# An antibody Fv against a bacterial carrier domain

The target is a bacterial carrier domain-containing protein, possibly just one domain of it.

Target sequence: MTSTEHEKTQRDEQARAAISELLARIAPGNDLDAIPPDADLRTELDLDSMDFLGFVVGLDDKVGVAVPEEDYPKLTTMRGAVEYVASHLPGPR

The binder is an antibody Fv, starting from: VH: QVQLKESGPGLVAPSQSLSITCTVSGFSLTSYVVHWVRQPPGKGLEWLGIIKYRGRTKYDSALMSRLSISKDNSKSQVFLKMNSLQSTDTAMYYCASGDEDLDLVLAYWGQGTLVTVSA VL: DVLMTQTPLSLPVSLGDQASISCRSSQIYDPFGLKTSVEWYLQKPGQSPKLLIYKTSNRFSGVPDRFSGSGSGTDFTLKISGVEAEDLGVYYCFQSNLFTATFGGGTQLEIK

The two are predicted to dock like this:
């Protein structure tokens, strides 16, 4: 594994952990690992519009990733959310 | 067009359980959320809870130990159950729905059904 | 939980007056610090409530433009310019948060 591949894997893991922690608080009782990566999180987790807003706003609080409203559609799947958060995590070391 | 209609027992004895059915038409329960609201006679509106697209619920915190909301998508029906009724549960009970893009807004209301809790 | 305080409880008016109704959110518990909008509903005697304003300032379909909503933070206002007889009834504000939703206590708009 190259150094760049290790950093990407680590950022993906960090992003996934933050996303999973937030979604577990917003929609408890769900098996997040069972959600297909491209499935719509709002449908899979039964999120209303306030739940989804709490998720995207919560990313700023949790990991410093501020999501502008025009980017909300990019976070409607687990794959999209992980990619978005991982690419916006504060600076490489 | 969107329509909702409540059907309930009318008169119920104290300590018993309440069951009300909201029958909807003009939309699918997989695409719209449904709220329950009550209004005691001469008093204000009280939000009771919501059932969402896949059946996840939220309840008023003071009543959540006594409330259960469920639905049957294929029958276009939403159910409200409330246990341990008291006279203070006497109220007009409404179901209401949002729009597809305005799920937390009560855009469409049923006519309501009166439930009286009395011996 | 959010507590919604409406003032006044009763608002006597003459037809043609301007009316103003206030709604204040307590914002007691919100772990994400979310600022939410309010809705306004009118309930005429013997009728189900009707939506007037959503997301603080947007008139619902069919609502006359004499109704306007405003506010931010915890303070919200519904204004009625030139009150008509069909506007009489009880007005309720409504707010959702992540866990629950709450109506205000209501404001009765009535003839002086």
């Amino acid at each position: 594994m190259t150094s760049t591949e290790h950093e990407k894997t680590q950022r993906d893991e960090q992003a996934r952990a933050a996303i999973s922690e937030l979604l577990a608080r917003i929609a408890p009782g769900n098996d997040l690992d069972a959600i297909p990566p491209d499935a719509d999180l709002r449908t899979e987790l039964d999120l209303d519009s306030m739940d989804f807003l709490g998720f995207v706003v919560g990313l700023d609080d949790k990991v410093g990733v501020a999501v502008p409203e025009e980017d909300y559609p990019k976070l409607t799947t687990m794959r999209g959310a992980v990619e978005y958060v991982a690419s916006h995590l504060p600076g490489p070391r | 067009q969107v329509q909702l209609k409540e059907s309930g027992p009318g008169l119920v004895a104290p300590s018993q359980s309440l069951s009300i059915t909201c029958t909807v038409s003009g939309f699918s329960l997989t695409s719209y959320v449904v709220h329950w609201v009550r209004q005691p006679p001469g008093k204000g509106l009280e939000w009771l809870g919501i059932i969402k697209y896949r059946g996840r619920t939220k309840y008023d915190s003071a009543l959540m130990s006594r409330l259960s909301i469920s639905k049957d998508n294929s029958k276009s029906q939403v159910f409200l159950k409330m246990n341990s009724l008291q006279s203070t549960d006497t109220a007009m009970y409404y179901c209401a729905s949002g729009d597809e893009d305005l799920d937390l807004v009560l855009a469409y209301w049923g006519q309501g059904t009166l439930v009286t809790v009395s011996a | 939980d959010v507590l919604m305080t409406q003032t006044p409880l009763s608002l006597p008016v003459s037809l043609g007056d301007q009316a103003s109704i206030s709604c204040r959110s307590s914002q007691i518990y919100d772990p994400f610090g979310l600022k939410t909008s309010v809705e306004w509903y009118l309930q005429k005697p013997g009728q189900s409530p009707k939506l007037l304003i959503y997301k603080t300032s947007n008139r619902f379909s069919g609502v006359p433009d004499r109704f306007s909503g405003s506010g931010s933070g915890t303070d919200f206002t519904l204004k009625i310019s030139g009150v008509e007889a069909e506007d009489l009834g009880v007005y309720y504000c409504f707010q959702s948060n992540l866990f629950t939703a709450t109506f205000g206590g209501g404001t009765q708009l009535e003839i002086k």

The site combines acidic loop residues, Asp46 and Asp48, with a helical surface that includes Ile26, Ser49, Met50, Asp51 and Gly54. Binder residues carry H: (heavy chain) or L: (light chain) and are numbered sequentially along each chain; residues without a prefix are the target's. Every structure and binding verdict here comes from computation, not experiment. Each mutant is built from and compared with the reference, the best design so far.

## CDR-H3 beside Ser49

The first mutation is H: aspartate 103 to tyrosine. The aspartate rests against Asp48 and Ser49, hydrogen-bonding to both the backbone and side chain of the serine. The mutant is predicted to bind far worse, and the model cannot place it reliably. A bulky ring probably fits poorly where a small carboxylate accepts hydrogen bonds.

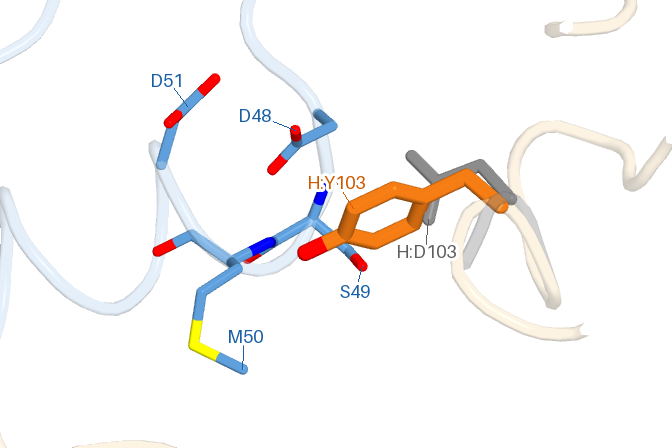
H: aspartate 103 to tyrosine, overlaid on the reference pose near Asp48, Ser49 and Met50, with the old side chain gray, the new one orange and target residues blue. The close-ups each come from a single predicted structure, whose polar contacts are dashed; only those that persist from model to model count as bonds in the text.

The next mutant pairs H: aspartate 103 to glutamate, at that same Ser49 contact, with L: asparagine 97 to threonine, where the asparagine only grazes Met50. Predicted affinity increases, and this becomes the reference. H:Glu103 keeps the hydrogen bonds to Ser49 despite lying near the like charge of Asp48, while L:Thr97 still just brushes Met50. H:Arg56 gains a salt bridge to Asp51 and hydrogen bonds to the backbones of Ile26 and Asp46. Meanwhile H:Lys52 loses its bond to the Asp46 backbone, and H:Lys58 its salt bridge to Asp48. The longer acid may let the heavy chain settle more favorably, but neither mutation can be credited alone.

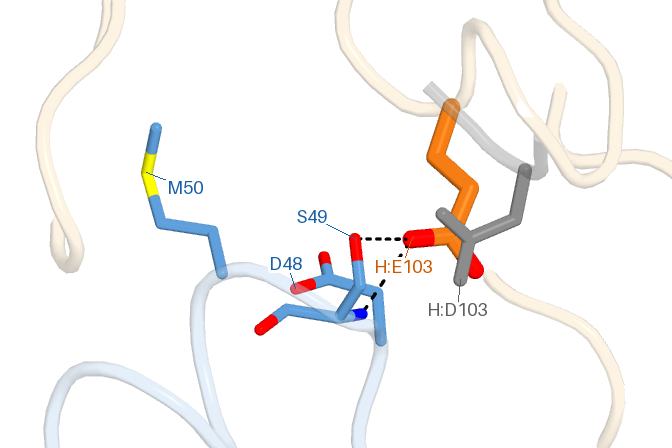
H: aspartate 103 to glutamate, shown with Asp48, Ser49 and Met50.

## The acidic loop and the neighboring helices

H: tyrosine 32 to asparagine comes together with H: tyrosine 53 to arginine. H:Tyr32 has no persistent target contact, whereas H:Tyr53 lies against Asp48 and hydrogen-bonds to Asp46 through its backbone. The combination is predicted to be severely damaging, and no dependable pose emerges. Two aromatic rings disappear at once, so this mutant cannot show which matters.

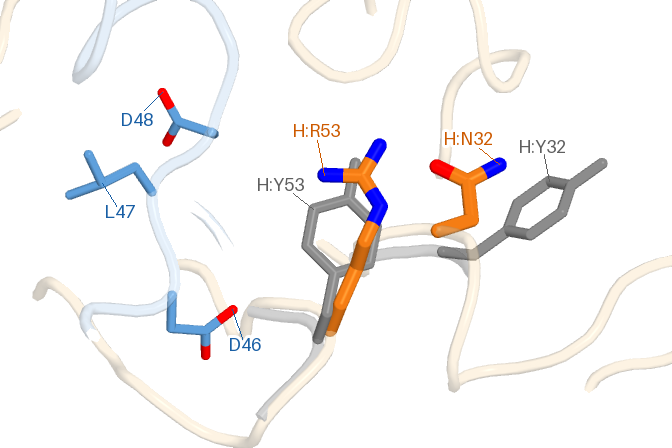
H: tyrosine 53 to arginine and H: tyrosine 32 to asparagine, with Asp46, Leu47 and Asp48.

In CDR-L3, L: leucine 98 to isoleucine alters a side chain that sits against Met50 and Gly54. The modelled interaction gets weaker. Isoleucine keeps Met50 but loses Gly54. Glycine leaves the helix surface open to close packing, and a side chain that branches nearer its own backbone seems less able to reach it.

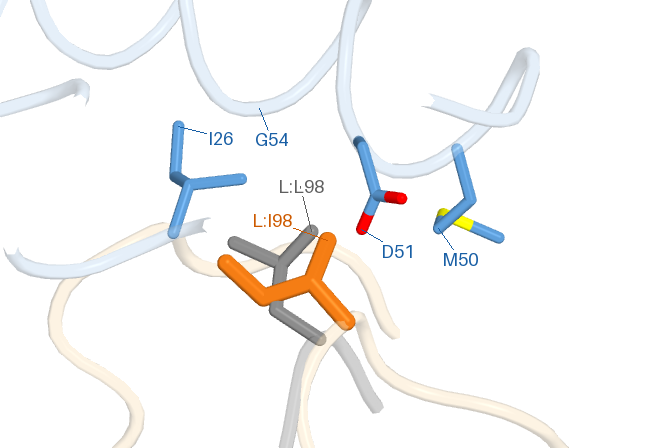
L: leucine 98 to isoleucine, with Ile26, Met50, Asp51 and Gly54.

Another mutant combines H: tyrosine 53 to isoleucine, at the Asp46 and Asp48 contact, with L: leucine 34 to phenylalanine, where the leucine meets Leu53, Gly54 and Val57. It underperforms badly in silico. H:Ile53 hardly reaches Asp46, L:Phe34 now lies on Met50 and Leu53, and H:Glu103 stops packing against Ser49. Both mutations disturb existing contacts, and either could be responsible.

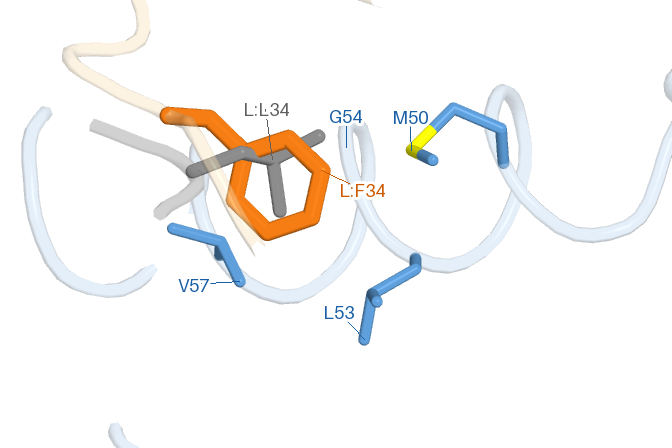
L: leucine 34 to phenylalanine, with Met50, Leu53, Gly54 and Val57.

Taken alone, H: tyrosine 53 to arginine puts a positive charge in place of the ring lying on Asp48. Predicted affinity decreases sharply. The arginine forms no salt bridge and only skims Asp46. H:Lys58 regains Asp48, but H:Glu103 loses its packing and side-chain hydrogen bond with Ser49. Since isoleucine also gives up this position's contacts, the ring's shape probably matters more than charge complementarity.

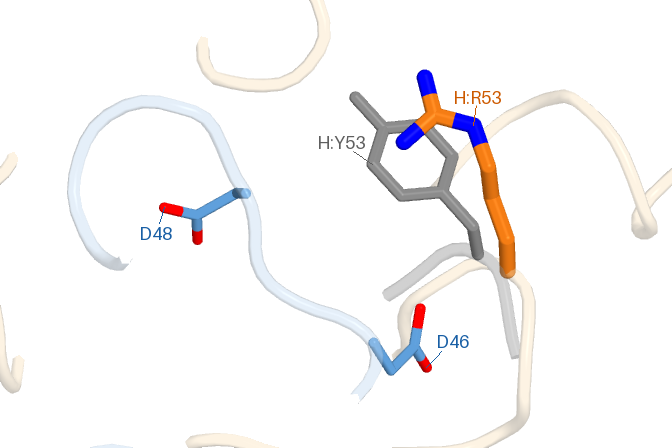
H: tyrosine 53 to arginine, with Asp46 and Asp48.

On the light chain, L: phenylalanine 32 to aspartate is paired with L: phenylalanine 99 to glutamine. L:Phe32 nestles against Leu22, Arg25 and Ile26, while L:Phe99 lightly touches Arg25. The modelled interaction gets much weaker, with no trustworthy docking arrangement. Putting a charge on a largely nonpolar patch is a plausible cause, although the glutamine may contribute.

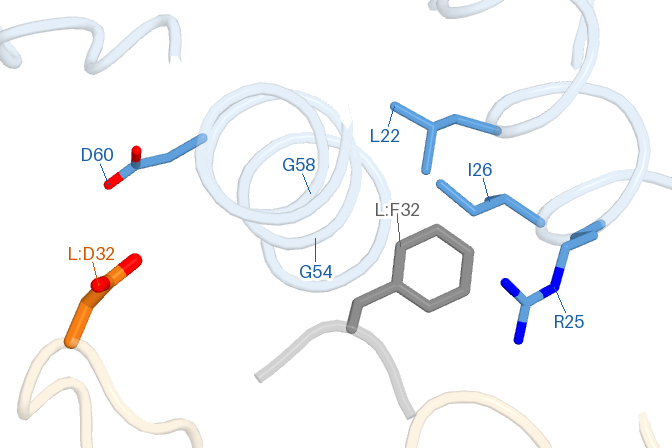
L: phenylalanine 32 to aspartate, overlaid on the reference pose near Leu22, Arg25 and Ile26.

## CDR-H1, CDR-L1 and the heavy-chain polar contacts

H: tyrosine 32 to asparagine now appears by itself, at a position with no lasting target contact. This mutant is predicted to bind much worse. The asparagine also stays clear of the target; elsewhere, L:Leu98 loses Gly54 and H:Lys58 picks up Asp48. These shifts do not readily explain so large an effect. The tyrosine may support the shape of the heavy-chain loops.

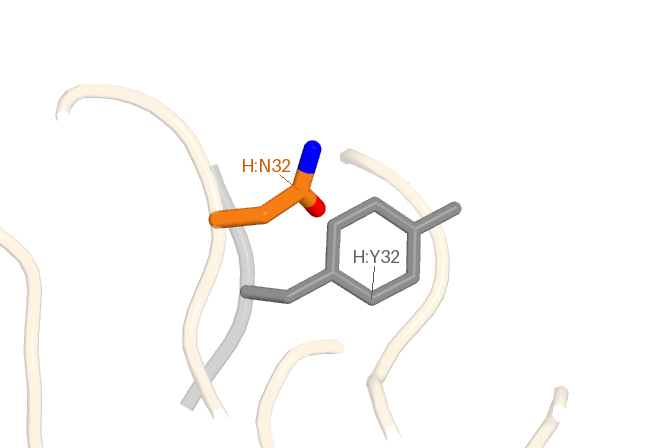
H: tyrosine 32 to asparagine, with no target residue near enough to draw.

L: phenylalanine 32 to histidine exchanges the ring on Leu22, Arg25 and Ile26 for a smaller, polar one. The mutation is predicted to be strongly damaging. Histidine leaves the patch and hydrogen-bonds to Asp60. L:Phe99 settles onto Arg25, and H:Lys52 and H:Lys58 recover their earlier bonds, but H:Arg54 stops packing on Thr43 and H:Glu103 loosens its hold on Ser49. The new polar contacts apparently cannot replace the nonpolar packing.

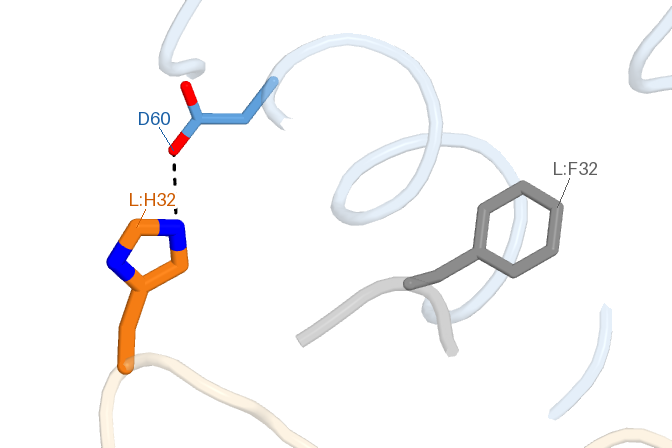
L: phenylalanine 32 to histidine beside Asp60, with the reference overlaid on the mutant's pose.

H: lysine 52 to arginine keeps the charge of a residue that packs on Asp48 and forms salt bridges with Asp48 and Asp51. The mutant falls far behind the reference in silico, and its placement on the target is uncertain. Arginine's broad, flat tip may not fit where lysine's compact amine sits between the acids.

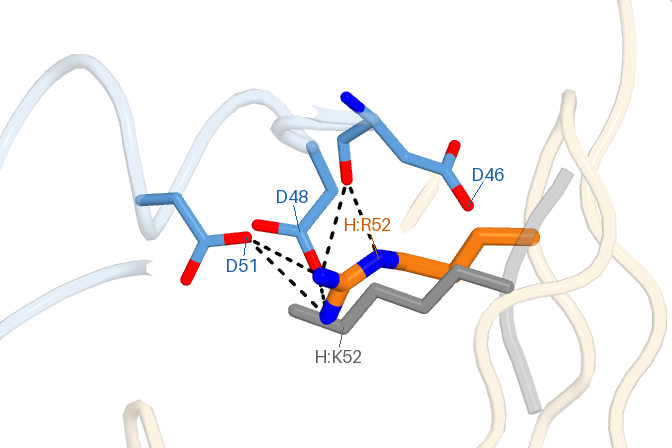
H: lysine 52 to arginine, with Asp46, Asp48 and Asp51.

H: tyrosine 32 to serine accompanies H: glutamate 103 to isoleucine. The tyrosine stands apart from the target, while the glutamate touches Asp48 and hydrogen-bonds to Ser49. Predicted affinity drops steeply, and the model finds no convincing pose. Isoleucine's side chain cannot accept hydrogen bonds, but replacing H:Tyr32 is already costly with asparagine, so the cause remains ambiguous.

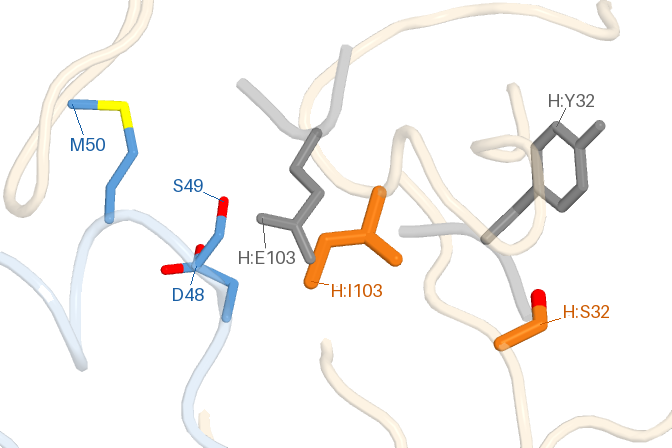
H: glutamate 103 to isoleucine and H: tyrosine 32 to serine, with Asp48, Ser49 and Met50.

H: arginine 54 to tyrosine is combined with L: phenylalanine 32 to alanine. The arginine lies on Thr43 and Asp46 and hydrogen-bonds to both; the phenylalanine covers Leu22, Arg25 and Ile26. The pair is predicted to bind worse. H:Tyr54 preserves the packing and the backbone bond to Asp46, but not the bond to Thr43. L:Ala32 merely grazes Val57, and L:Leu98 loses Gly54. The vacated nonpolar patch is a likely cost, though the two effects are not separated.

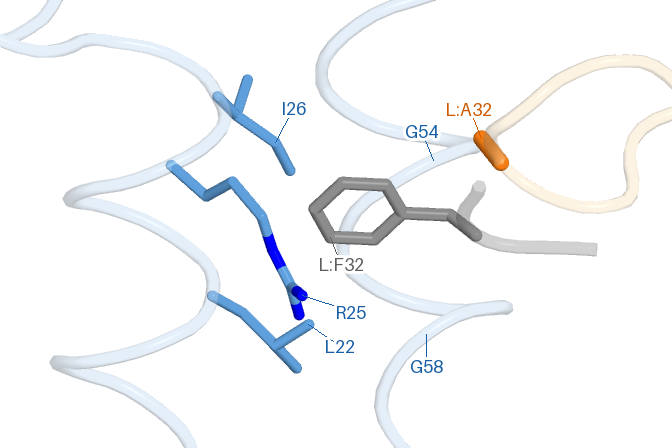
L: phenylalanine 32 to alanine, with Leu22, Arg25, Ile26, Gly54 and Gly58.

## Around Met50 and the edges of the site

L: serine 96 to methionine changes a small polar residue that packs against Met50. The mutant outperforms the reference in silico and takes its place. L:Met96 has the same partner, so no new contact accounts for the gain. A longer, flexible, nonpolar side chain probably fits more snugly against the target's methionine.

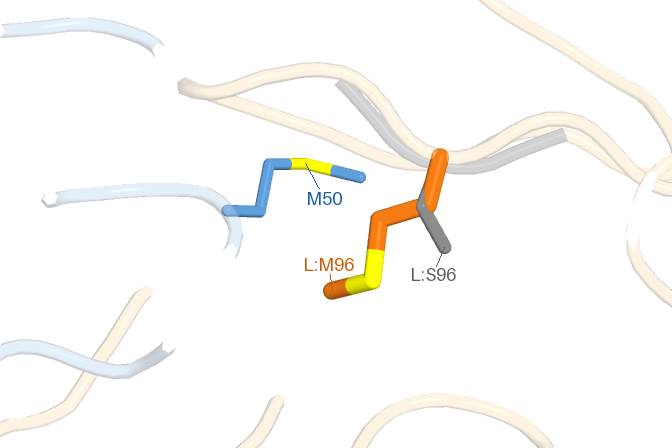
L: serine 96 to methionine, with Met50.

From here, H: arginine 56 to glycine is joined by L: methionine 96 to valine, at the Met50 contact. The arginine packs on Ala27 and Asp46, bonds to the backbones of Ile26, Leu45 and Asp46, and pairs with Asp51. The modelled interaction gets far weaker. Glycine retains only its own backbone bond to Asp46, and valine scarcely reaches Met50. H:Lys52 shifts toward Asp46 and loses its salt bridge to Asp48, which H:Lys58 takes up, while H:Tyr53 slips off Asp48. Losing the arginine's network looks costly, but the shorter valine may share the blame.

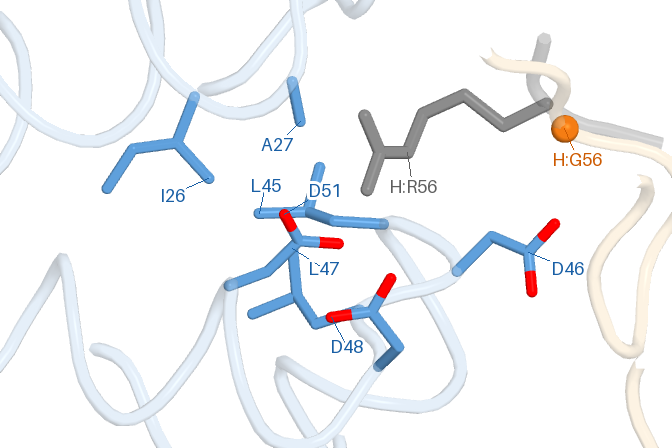
H: arginine 56 to glycine, with Ile26, Ala27, Leu45, Asp46 and Asp51.

L: phenylalanine 32 to arginine replaces a ring that now touches Gly58 as well as Leu22, Arg25 and Ile26. Predicted affinity decreases. The arginine abandons that patch for a salt bridge with Asp61. As with histidine, a polar partner elsewhere seems insufficient compensation for the lost packing.

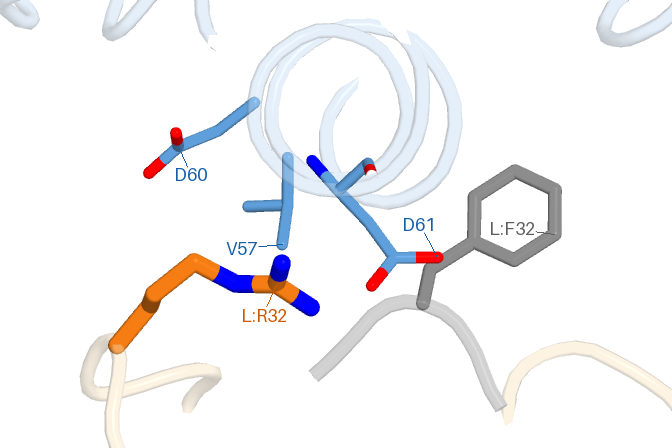
L: phenylalanine 32 to arginine near Val57, Asp60 and Asp61, with the reference overlaid on the mutant's pose.

H: leucine 104 to phenylalanine comes with L: leucine 34 to proline. H:Leu104 lies against Asp48 and Met50, and L:Leu34 against Leu53. Together they are predicted to be highly damaging, leaving no well-defined pose. The ring could crowd Met50, or the proline could distort CDR-L1.

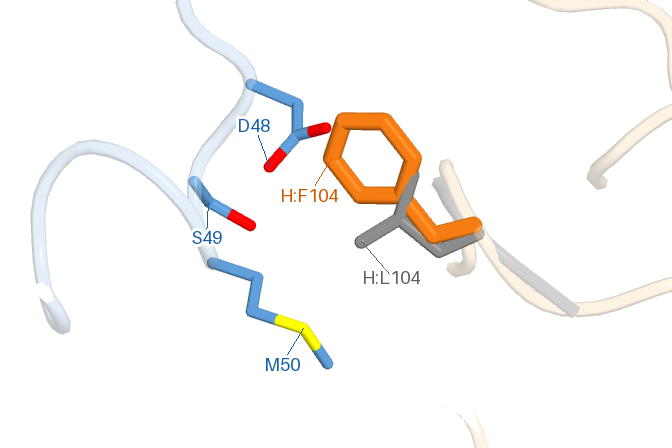
H: leucine 104 to phenylalanine, overlaid on the reference pose near Asp48, Ser49 and Met50.

## What this target wants

The best design carries H:Glu103, L:Met96 and L:Thr97. It has a confidently modelled interface and is predicted to bind far better than the starting Fv.

Final sequences: VH: QVQLKESGPGLVAPSQSLSITCTVSGFSLTSYVVHWVRQPPGKGLEWLGIIKYRGRTKYDSALMSRLSISKDNSKSQVFLKMNSLQSTDTAMYYCASGDEDLELVLAYWGQGTLVTVSA VL: DVLMTQTPLSLPVSLGDQASISCRSSQIYDPFGLKTSVEWYLQKPGQSPKLLIYKTSNRFSGVPDRFSGSGSGTDFTLKISGVEAEDLGVYYCFQMTLFTATFGGGTQLEIK

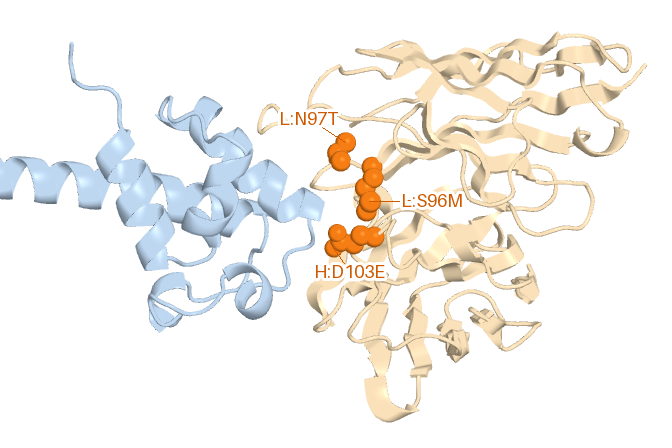
The final complex, with the target pale blue, the binder pale orange and side chains that differ from the start as orange spheres.

On the acidic side, the predictions favor H:Lys52 between Asp48 and Asp51, the H:Tyr53 ring on Asp48, and a carboxylate at H:103 bonding to Ser49. The backbone from H:Tyr53 to H:Arg56 holds Asp46, and the H:Arg56 side chain links target backbone groups with Asp51.

On the helices, they favor nonpolar side chains of matching shape: L:Phe32 on Leu22, Arg25 and Ile26, L:Met96 on Met50, and L:Leu98 reaching Gly54. L:Leu34 and H:Leu104 complete this surface, although they, like H:Arg56, are changed only in pairs.

The predictions argue against trading ring packing for charge or hydrogen bonds, putting a bulky ring at H:103, and replacing H:Tyr32 just because it makes no steady target contact. Even lysine to arginine at H:52 and leucine to isoleucine at L:98 lower predicted affinity, so shape appears to count as much as chemical class.